The target is an RNA polymerase sigma-70 region 4 domain-containing protein from Bacillota. Its binding site is mostly helical, with a nonpolar patch beside a group of acidic side chains.

Target sequence: MKTFSMIREDLKNIRYYYSRQKEMTNSARIVGESTILKTIEAYNAAICQASPKLYELYVCMYVENKTQEAAAEEFGYAREHITRLNKQLLRFLQNHLTA

Starting minibinder, 86 residues: SSAFEAGLSPEERKELRQQRMEVGAANYLSNRLKRKKAKGASREKMEAWLDRFLKTYAILVGKENAEHAERVAKSGKEVLEEILAQ

The two are predicted to dock like this:
């Protein structure tokens, strides 16, 4: 079972991958692309089981690379509420990622 | 994981999860779109927000779940029109 620290690291790598995919200059192959694509596939499978709220948070922060401030504005929440919601996302992922 | 679900094939369990997600998505989208309308969002902004949600969802669930994604999209668009008609 992954720790929160391991999940945070995976989410950082996923966020980086999507940011590189969006860049107009991203013509070069991303280092470790096959590994990150497998990670993304596992996380997407878990997220497909999540509530729509957690799904949208994942998309906002890790696919679209919004800051917590921008996510708070999108949801209409206080910044502290986004922090709590992100922790709920971490707990969800911990419980739904296999091995 | 219930006794009911233990009697289902993997495909039947997947369909049940998708049906549950489809209901939850409709409720969630209704709440989000009502909130945006109450805060003064234009029809165009509400449509753009919904389109983004649905397109991203279709990508995340993958081509093998296209029918599920289409049902979510249809339901979301119906919810939007109901809210705009109020």
């Amino acid at each position: 079972m992954k720790t929160f620290s391991m999940i945070r690291e995976d989410l950082k790598n996923i966020r980086y991958y999507y940011s590189r995919q969006k860049e107009m200059t991203n013509s070069a192959r991303i280092v470790g692309e096959s590994t990150i694509l497998k990670t993304i596939e596992a996380y997407n499978a878990a997220i497909c089981q999540a509530s729509p709220k957690l799904y949208e948070l994942y998309v906002c922060m890790y696919v679209e690379n919004k800051t917590q401030e921008a996510a708070a504005e999108e949801f209409g929440y206080a910044r502290e509420h986004i922090t709590r919601l992100n922790k709920q996302l971490l707990r969800f992922l911990q419980n739904h990622l296999t091995a | 994981s219930s006794a009911f679900e233990a009697g289902l094939s993997p495909e039947e369990r997947k369909e049940l999860r998708q049906q549950r997600m489809e209901v939850g998505a409709a409720n969630y989208l209704s709440n989000r779109l009502k909130r945006k309308k109450a805060k003064g969002a234009s029809r165009e902004k509400m449509e753009a927000w919904l389109d983004r949600f649905l397109k991203t969802y279709a990508i995340l669930v993958g081509k093998e779940n296209a029918e599920h994604a289409e049902r979510v999209a249809k339901s979301g668009k119906e919810v939007l029109e109901e809210i705009l008609a109020q």

All structures and outcomes here are computed, and none is confirmed by experiment.

The starting binder meets the site with its second and third helices. Its basic side chains pair with the target's Glu56, Glu64 and Glu74, while mostly aromatic and aliphatic ones lie against the target's Asn44, Cys48, Pro52, Tyr55 and Val59. Each design makes one substitution in the incumbent, meaning the best binder so far, and is compared with it.

If L60M were adopted, would it be worth keeping? No, predicted binding declines sharply. In the incumbent, Leu60 on helix 3 rests against the target's Asn44 and Tyr55. Methionine is also nonpolar, but it is unbranched and more flexible, and the design cannot be placed reliably on the target. Shape may therefore matter here as well as hydrophobicity.

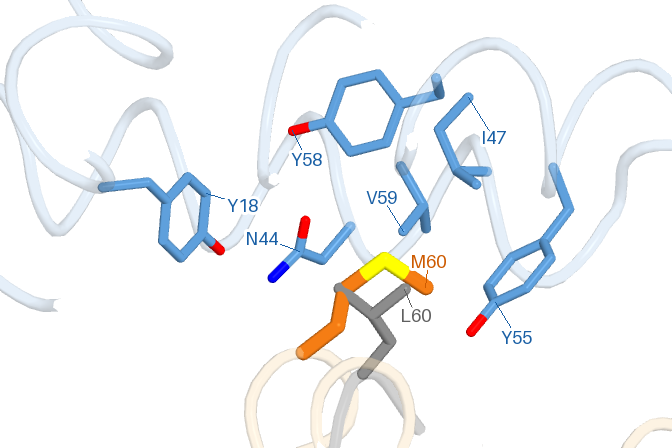
L60M, with the old side chain in gray, the new one in orange, and target residues including Asn44, Ile47 and Tyr55 in blue. Throughout, dashed lines are the polar contacts of just the one model drawn; a bond that most other predictions lack is treated as absent in the text.

Is the R32A design worse at binding than the incumbent? Yes, it is predicted to be far worse. The binder's Arg32, on helix 2, forms salt bridges with the target's Glu56 and Glu74 and a hydrogen bond to the Glu74 backbone. Alanine's methyl group can supply none of these, which probably explains why no dependable bound arrangement emerges.

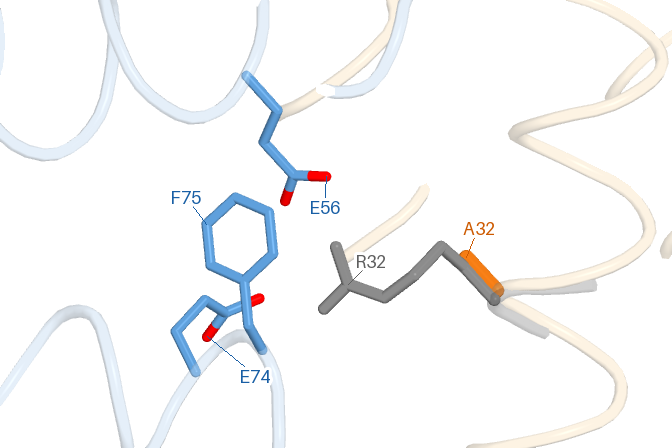
R32A, overlaid on the incumbent's pose, with target residues Glu56, Glu74 and Phe75.

Is binding gained or reduced with R52K? Greatly reduced, by prediction. The binder's Arg52, on helix 3, pairs with the target's Glu56 and Glu64 and also lies against Glu64. Lysine keeps the charge, yet the design's placement becomes uncertain. The likely inference is that the position needs arginine's reach and its broad, hydrogen-bonding guanidinium group.

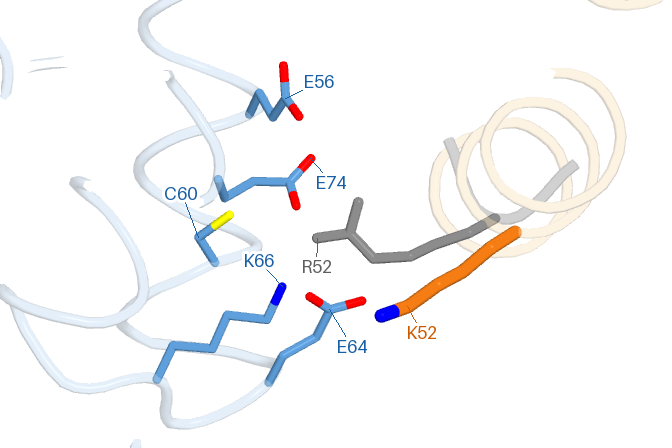
R52K, overlaid on the incumbent's pose, near target residues Glu56, Glu64 and Lys66.

Does the K36N design bind the target less well than the incumbent? Yes, it is expected to bind less well. Lys36, on the binder's helix 2, makes a salt bridge with the target's Glu74. Asparagine is shorter and neutral, so losing that attraction is a plausible cause, though the modelled complex is too uncertain to show what replaces it.

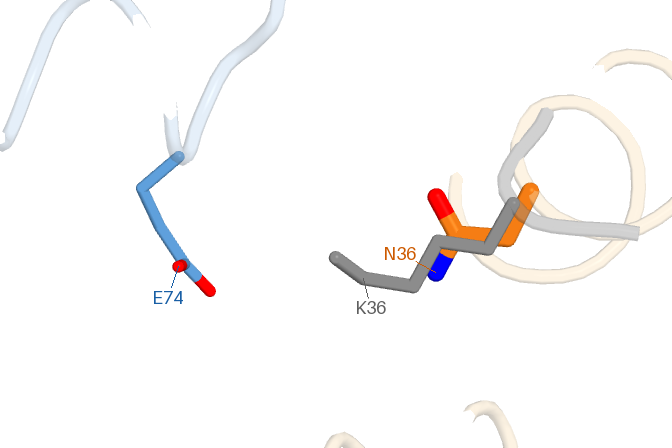
K36N beside the target's Glu74.

Does the binder hold the target better with L60V? No, predicted binding is worse. Valine is branched and nonpolar like the binder's Leu60, but a carbon shorter. It may fall short of the target's Asn44 and Tyr55, although there is no trustworthy bound structure to confirm this.

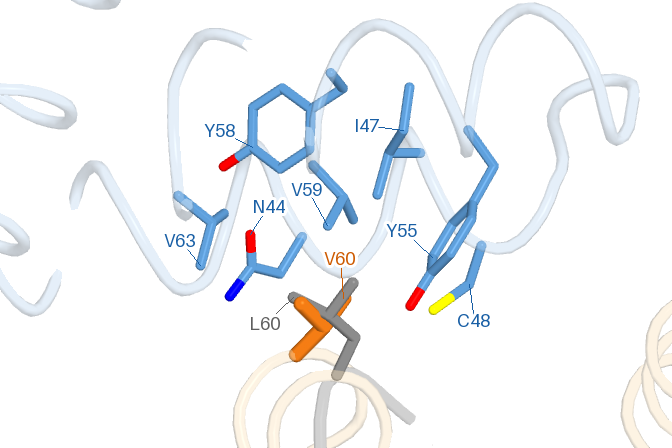
L60V among target residues including Asn44, Cys48, Tyr55 and Val59.

Is binding to the target worse or better with Y28R? Much worse, as computed. The binder's Tyr28, on helix 2, lies across the target's Pro52, Lys53 and Glu56 and hydrogen bonds to Glu56. Arginine could in principle pair with that glutamate, but the design finds no clear placement. It probably misses the ring's packing, and its charge may sit poorly near the target's Lys53.

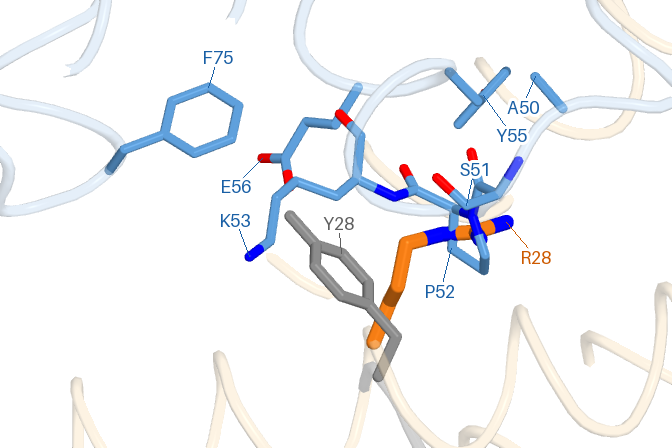
Y28R, overlaid on the incumbent's pose, near target residues Pro52, Lys53 and Glu56.

Would T56F be worth keeping for the sake of binding? No, modelled binding falls steeply. The binder's Thr56 is a small helix 3 residue in contact with the target's Val59. With phenylalanine the complex is poorly defined. A nonpolar ring suits valine chemically, so the trouble may be a lack of room.

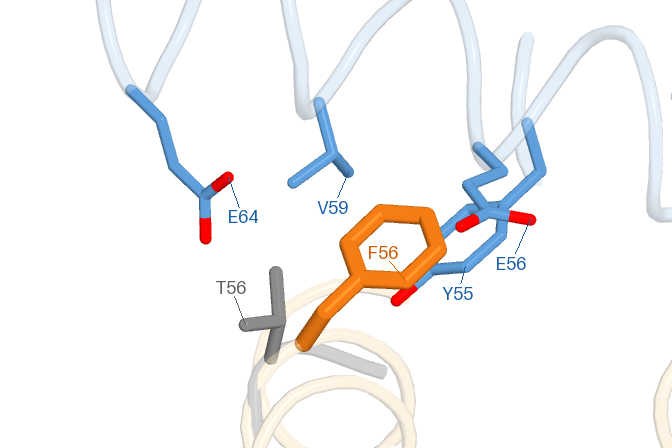
T56F, overlaid on the incumbent's pose, near target residues Tyr55, Val59 and Glu64.

Is the G24K design worse at binding than the incumbent? No, it is predicted to be far better. Gly24, on the binder's helix 2, only grazes the target's Pro52, whereas lysine settles against it. Elsewhere, the binder's Leu60 gains contact with the target's Cys48. Lysine forms no salt bridge here, so the benefit may come from its hydrocarbon stem covering the proline, and from a helix made steadier by replacing glycine. G24K is carried forward in the new incumbent.

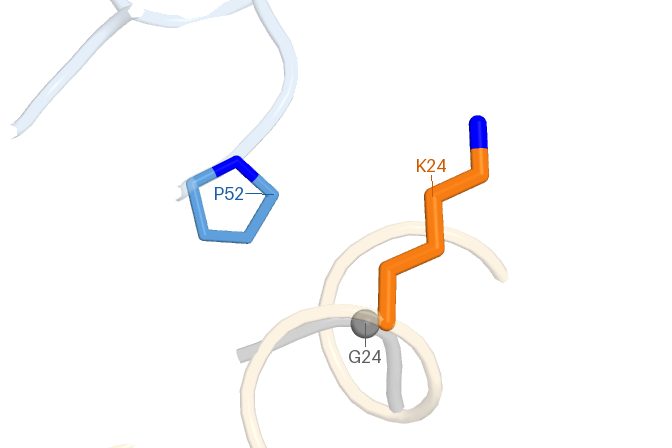
G24K beside the target's Pro52.

Is binding gained or reduced with R52L? The prediction is a large reduction. In the incumbent, Arg52 leans on the target's Glu64 and forms a salt bridge with it. Leucine offers nonpolar surface but no charge, and the design has no convincing bound position. Together with R52K, this suggests that both the charge and the shape of arginine count.

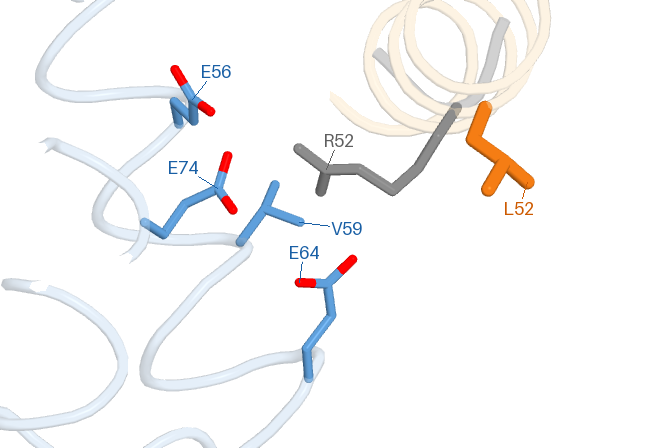
R52L, overlaid on the incumbent's pose, near target residues Glu56, Val59 and Glu64.

Does the Y28W design bind less well than the incumbent? Yes, far less well in the prediction. Tryptophan keeps an aromatic face for the target's Pro52 and Lys53, but it is bulkier and lacks the hydroxyl with which the binder's Tyr28 can bond to the target's Glu56. Either difference could be responsible, and the complex is too uncertain to separate them.

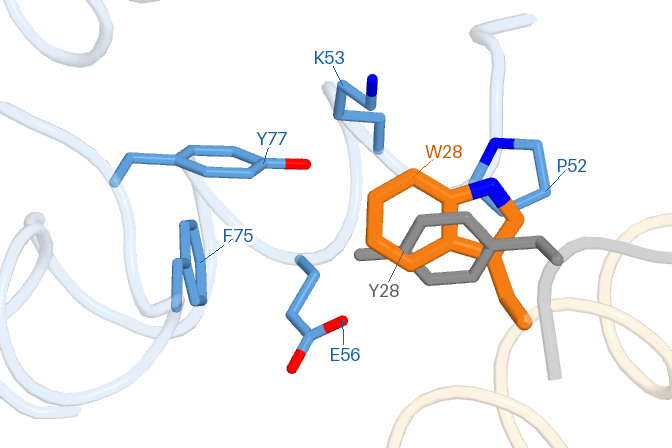
Y28W with target residues including Pro52, Lys53, Glu56 and Phe75.

Does the binder hold the target better with R32I? No, computed binding is much worse, and the binder's position is unresolved. Isoleucine has more bulk than alanine, but it is equally unable to replace the salt bridges from the binder's Arg32 to the target's Glu56 and Glu74. Nonpolar bulk seems a poor match for this acidic spot.

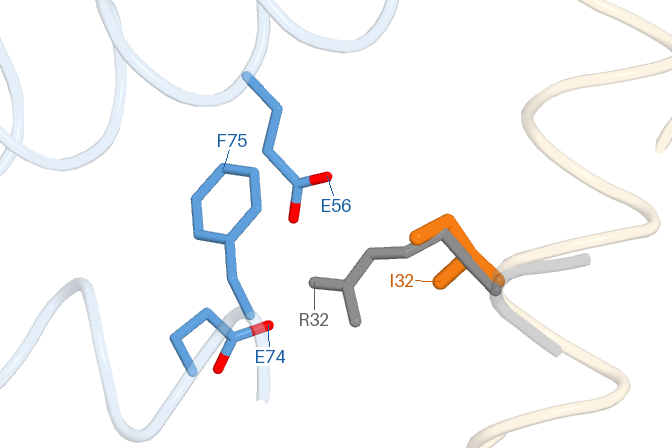
R32I, overlaid on the incumbent's pose, with target residues Glu56, Glu74 and Phe75.

Is binding worse or better with L60Q? It is expected to be far worse. The incumbent's Leu60 nestles among the target's Asn44, Ile47, Cys48 and Tyr55. Glutamine would bring an amide into this largely nonpolar patch, probably giving up water without finding good hydrogen-bond partners. Its own contacts cannot be read with any confidence.

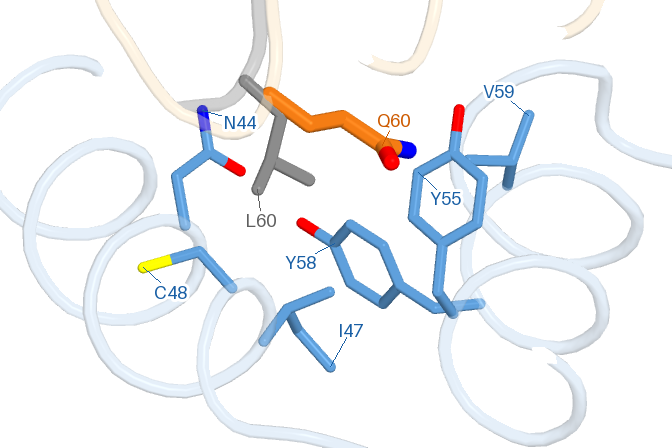
L60Q, overlaid on the incumbent's pose, near target residues Asn44, Ile47, Cys48 and Tyr55.

If Y28H were adopted, would it be worth keeping? No, predicted binding drops heavily, and no reliable complex results. Histidine is smaller and more polar than the binder's Tyr28. It may be unable to cover the target's Pro52 and Lys53 while also reaching Glu56, so an aromatic ring alone appears insufficient.

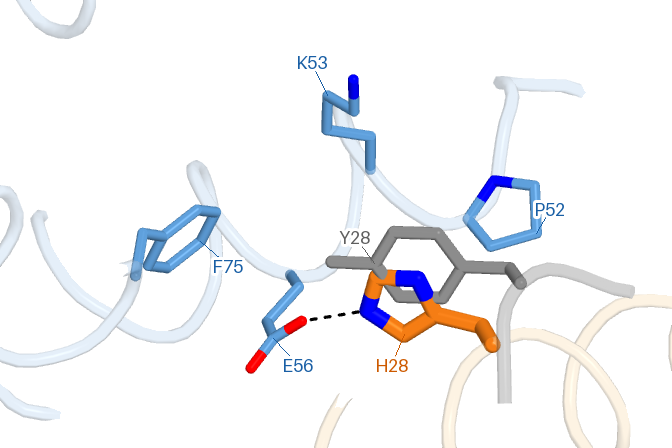
Y28H with target residues Pro52, Lys53, Glu56 and Phe75.

Is the T56R design worse at binding than the incumbent? Yes, far worse as modelled. Arginine might seem suited to the target's nearby Glu64, but it replaces the compact contact between the binder's Thr56 and the target's Val59, and the placement becomes doubtful. As with phenylalanine, the side chain may simply be too large.

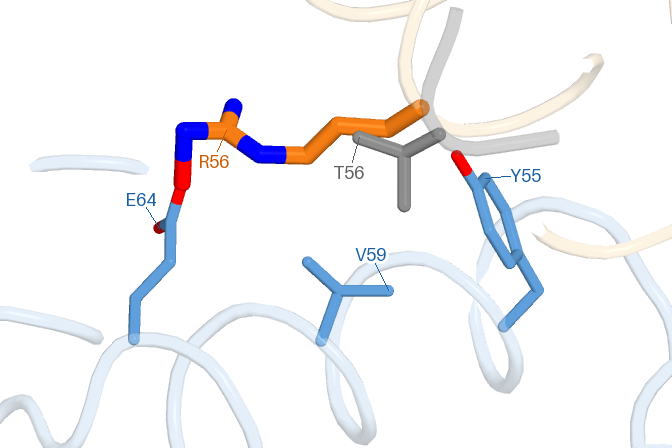
T56R with target residues Tyr55, Val59 and Glu64.

Is binding gained or reduced with L60N? Sharply reduced, according to the prediction. Asparagine is close in size and branching to the binder's Leu60, but it is polar, and the design has no well-defined place on the target. This supports the inference that the patch around the target's Ile47, Cys48 and Tyr55 needs a hydrophobic partner.

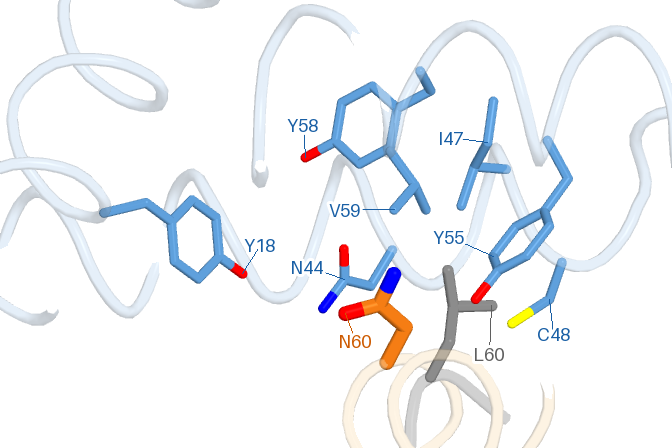
L60N among target residues including Asn44, Ile47, Cys48 and Tyr55.

Does the T56L design bind less well than the incumbent? Yes, predicted binding is much weaker. Where the binder's Thr56 sits against the target's Val59, leucine makes only glancing contact with the target's Tyr55, Val59 and Glu64. A larger side chain thus gives poorer packing, consistent with a space suited to something small, although a role for threonine's hydroxyl cannot be excluded.

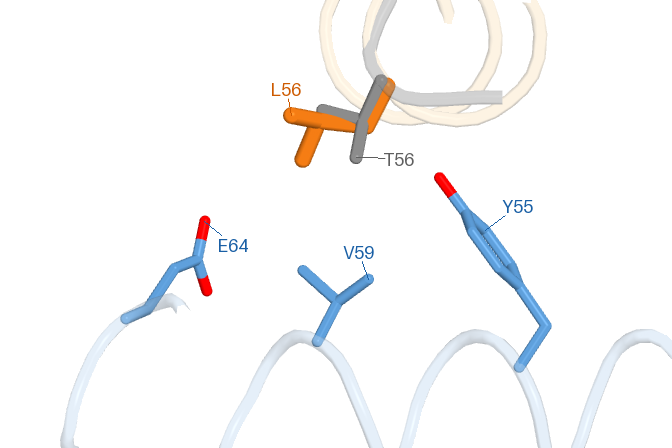
T56L with target residues Tyr55, Val59 and Glu64.

Does the binder hold the target better with W49Y? Yes, predicted binding is better. In the incumbent, Trp49 on helix 3 hydrogen bonds to the target's Glu56 and Glu74. Tyrosine gives up the bond to Glu74, keeps one to Glu56 and also rests against that residue. A closer fit at Glu56 may outweigh the lost bond. W49Y joins G24K in the incumbent.

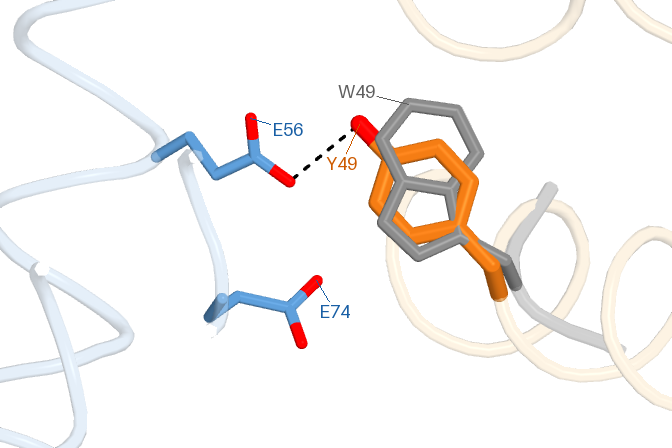
W49Y with target residues Glu56 and Glu74.

Is binding worse or better with F53M? Far worse, as computed. Phe53, on the binder's helix 3, lies against the target's Tyr55 and shares a backbone hydrogen bond with it. Methionine keeps both interactions and adds contact with the target's Glu56, so the local contacts do not explain the loss. The binder's Arg52 does come close to the target's Lys66, and repulsion between them may contribute, as may the loss of a rigid ring.

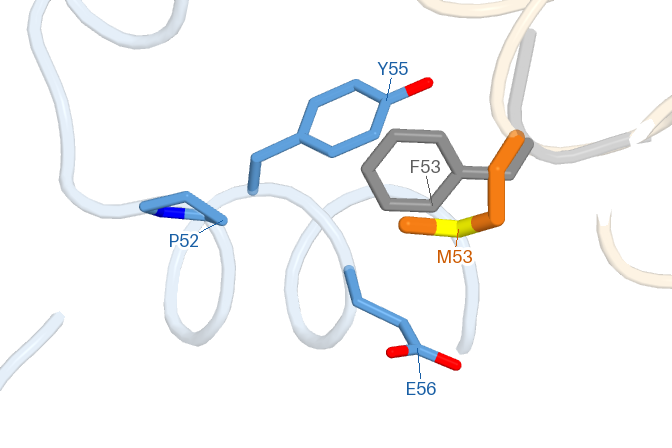
F53M with target residues Pro52, Tyr55 and Glu56.

Would Y28R be worth keeping on top of G24K/W49Y? No, predicted binding declines steeply, as it does in the starting design. The binder's Tyr28 still covers the target's Pro52, Lys53 and Glu56 and hydrogen bonds to Glu56, and arginine again leaves the bound arrangement in doubt. The gains at binder positions 24 and 49 apparently cannot make up for this tyrosine.

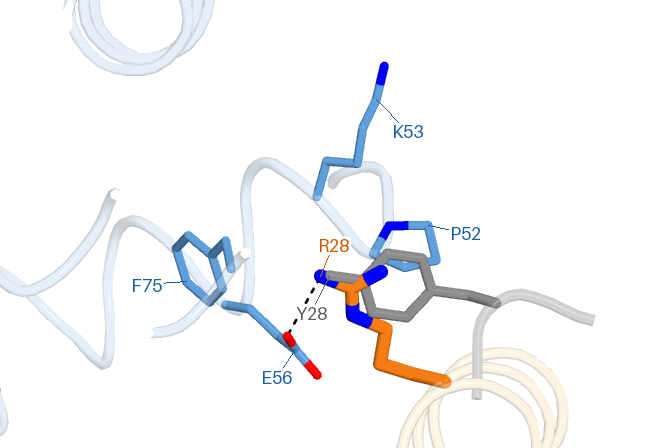
Y28R with target residues Pro52, Lys53, Glu56 and Phe75.

The best design of the series is G24K/W49Y. It is predicted to bind far better than the start, and its interface is modelled with confidence.

Final sequence: SSAFEAGLSPEERKELRQQRMEVKAANYLSNRLKRKKAKGASREKMEAYLDRFLKTYAILVGKENAEHAERVAKSGKEVLEEILAQ

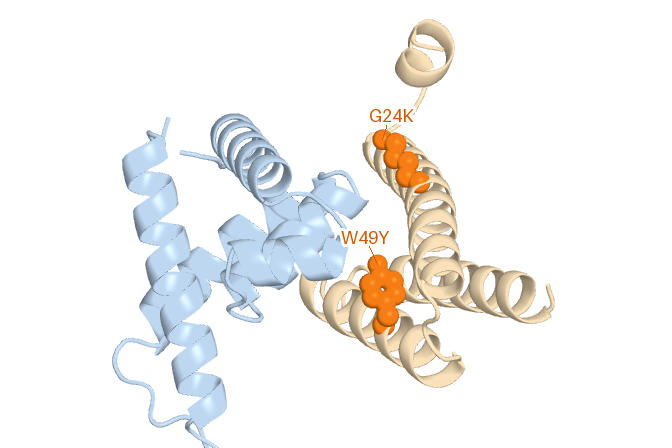
The whole final complex, with the target in pale blue, the binder in pale orange, and the binder's substituted Lys24 and Tyr49 side chains as orange spheres.

The predictions favor a binder that answers the target's acidic residues with positive charges and hydrogen-bond donors. On the binder, Arg32 pairs with the target's Glu56 and Glu74, Lys36 with its Glu74, and Arg52 with its Glu64. Tyrosine is preferred to tryptophan at binder position 49, where it both touches and hydrogen bonds to the target's Glu56.

They also favor closely fitted packing. The target's Pro52 is covered by the binder's Met21, Lys24 and Tyr28, with lysine much preferred to glycine at 24 and tyrosine to every alternative tried at 28. Along the binder's helix 3, the preferences are an aromatic Phe53 against the target's Tyr55, a small Thr56 against its Val59, and a branched, nonpolar Leu60 among its Asn44, Ile47, Cys48 and Tyr55. The binder's Tyr57 and Val61 add contacts with the target's Tyr55 and Cys48 respectively, but these two binder positions, like 21, are untested.

On the binder, the predictions argue against removing the charge at 32, 36 or 52, enlarging 56, or making 60 shorter or polar. Similar chemistry is no guarantee of a similar fit, since R52K, Y28W, F53M and L60M each keep something of the original side chain's character and each carry a large predicted cost.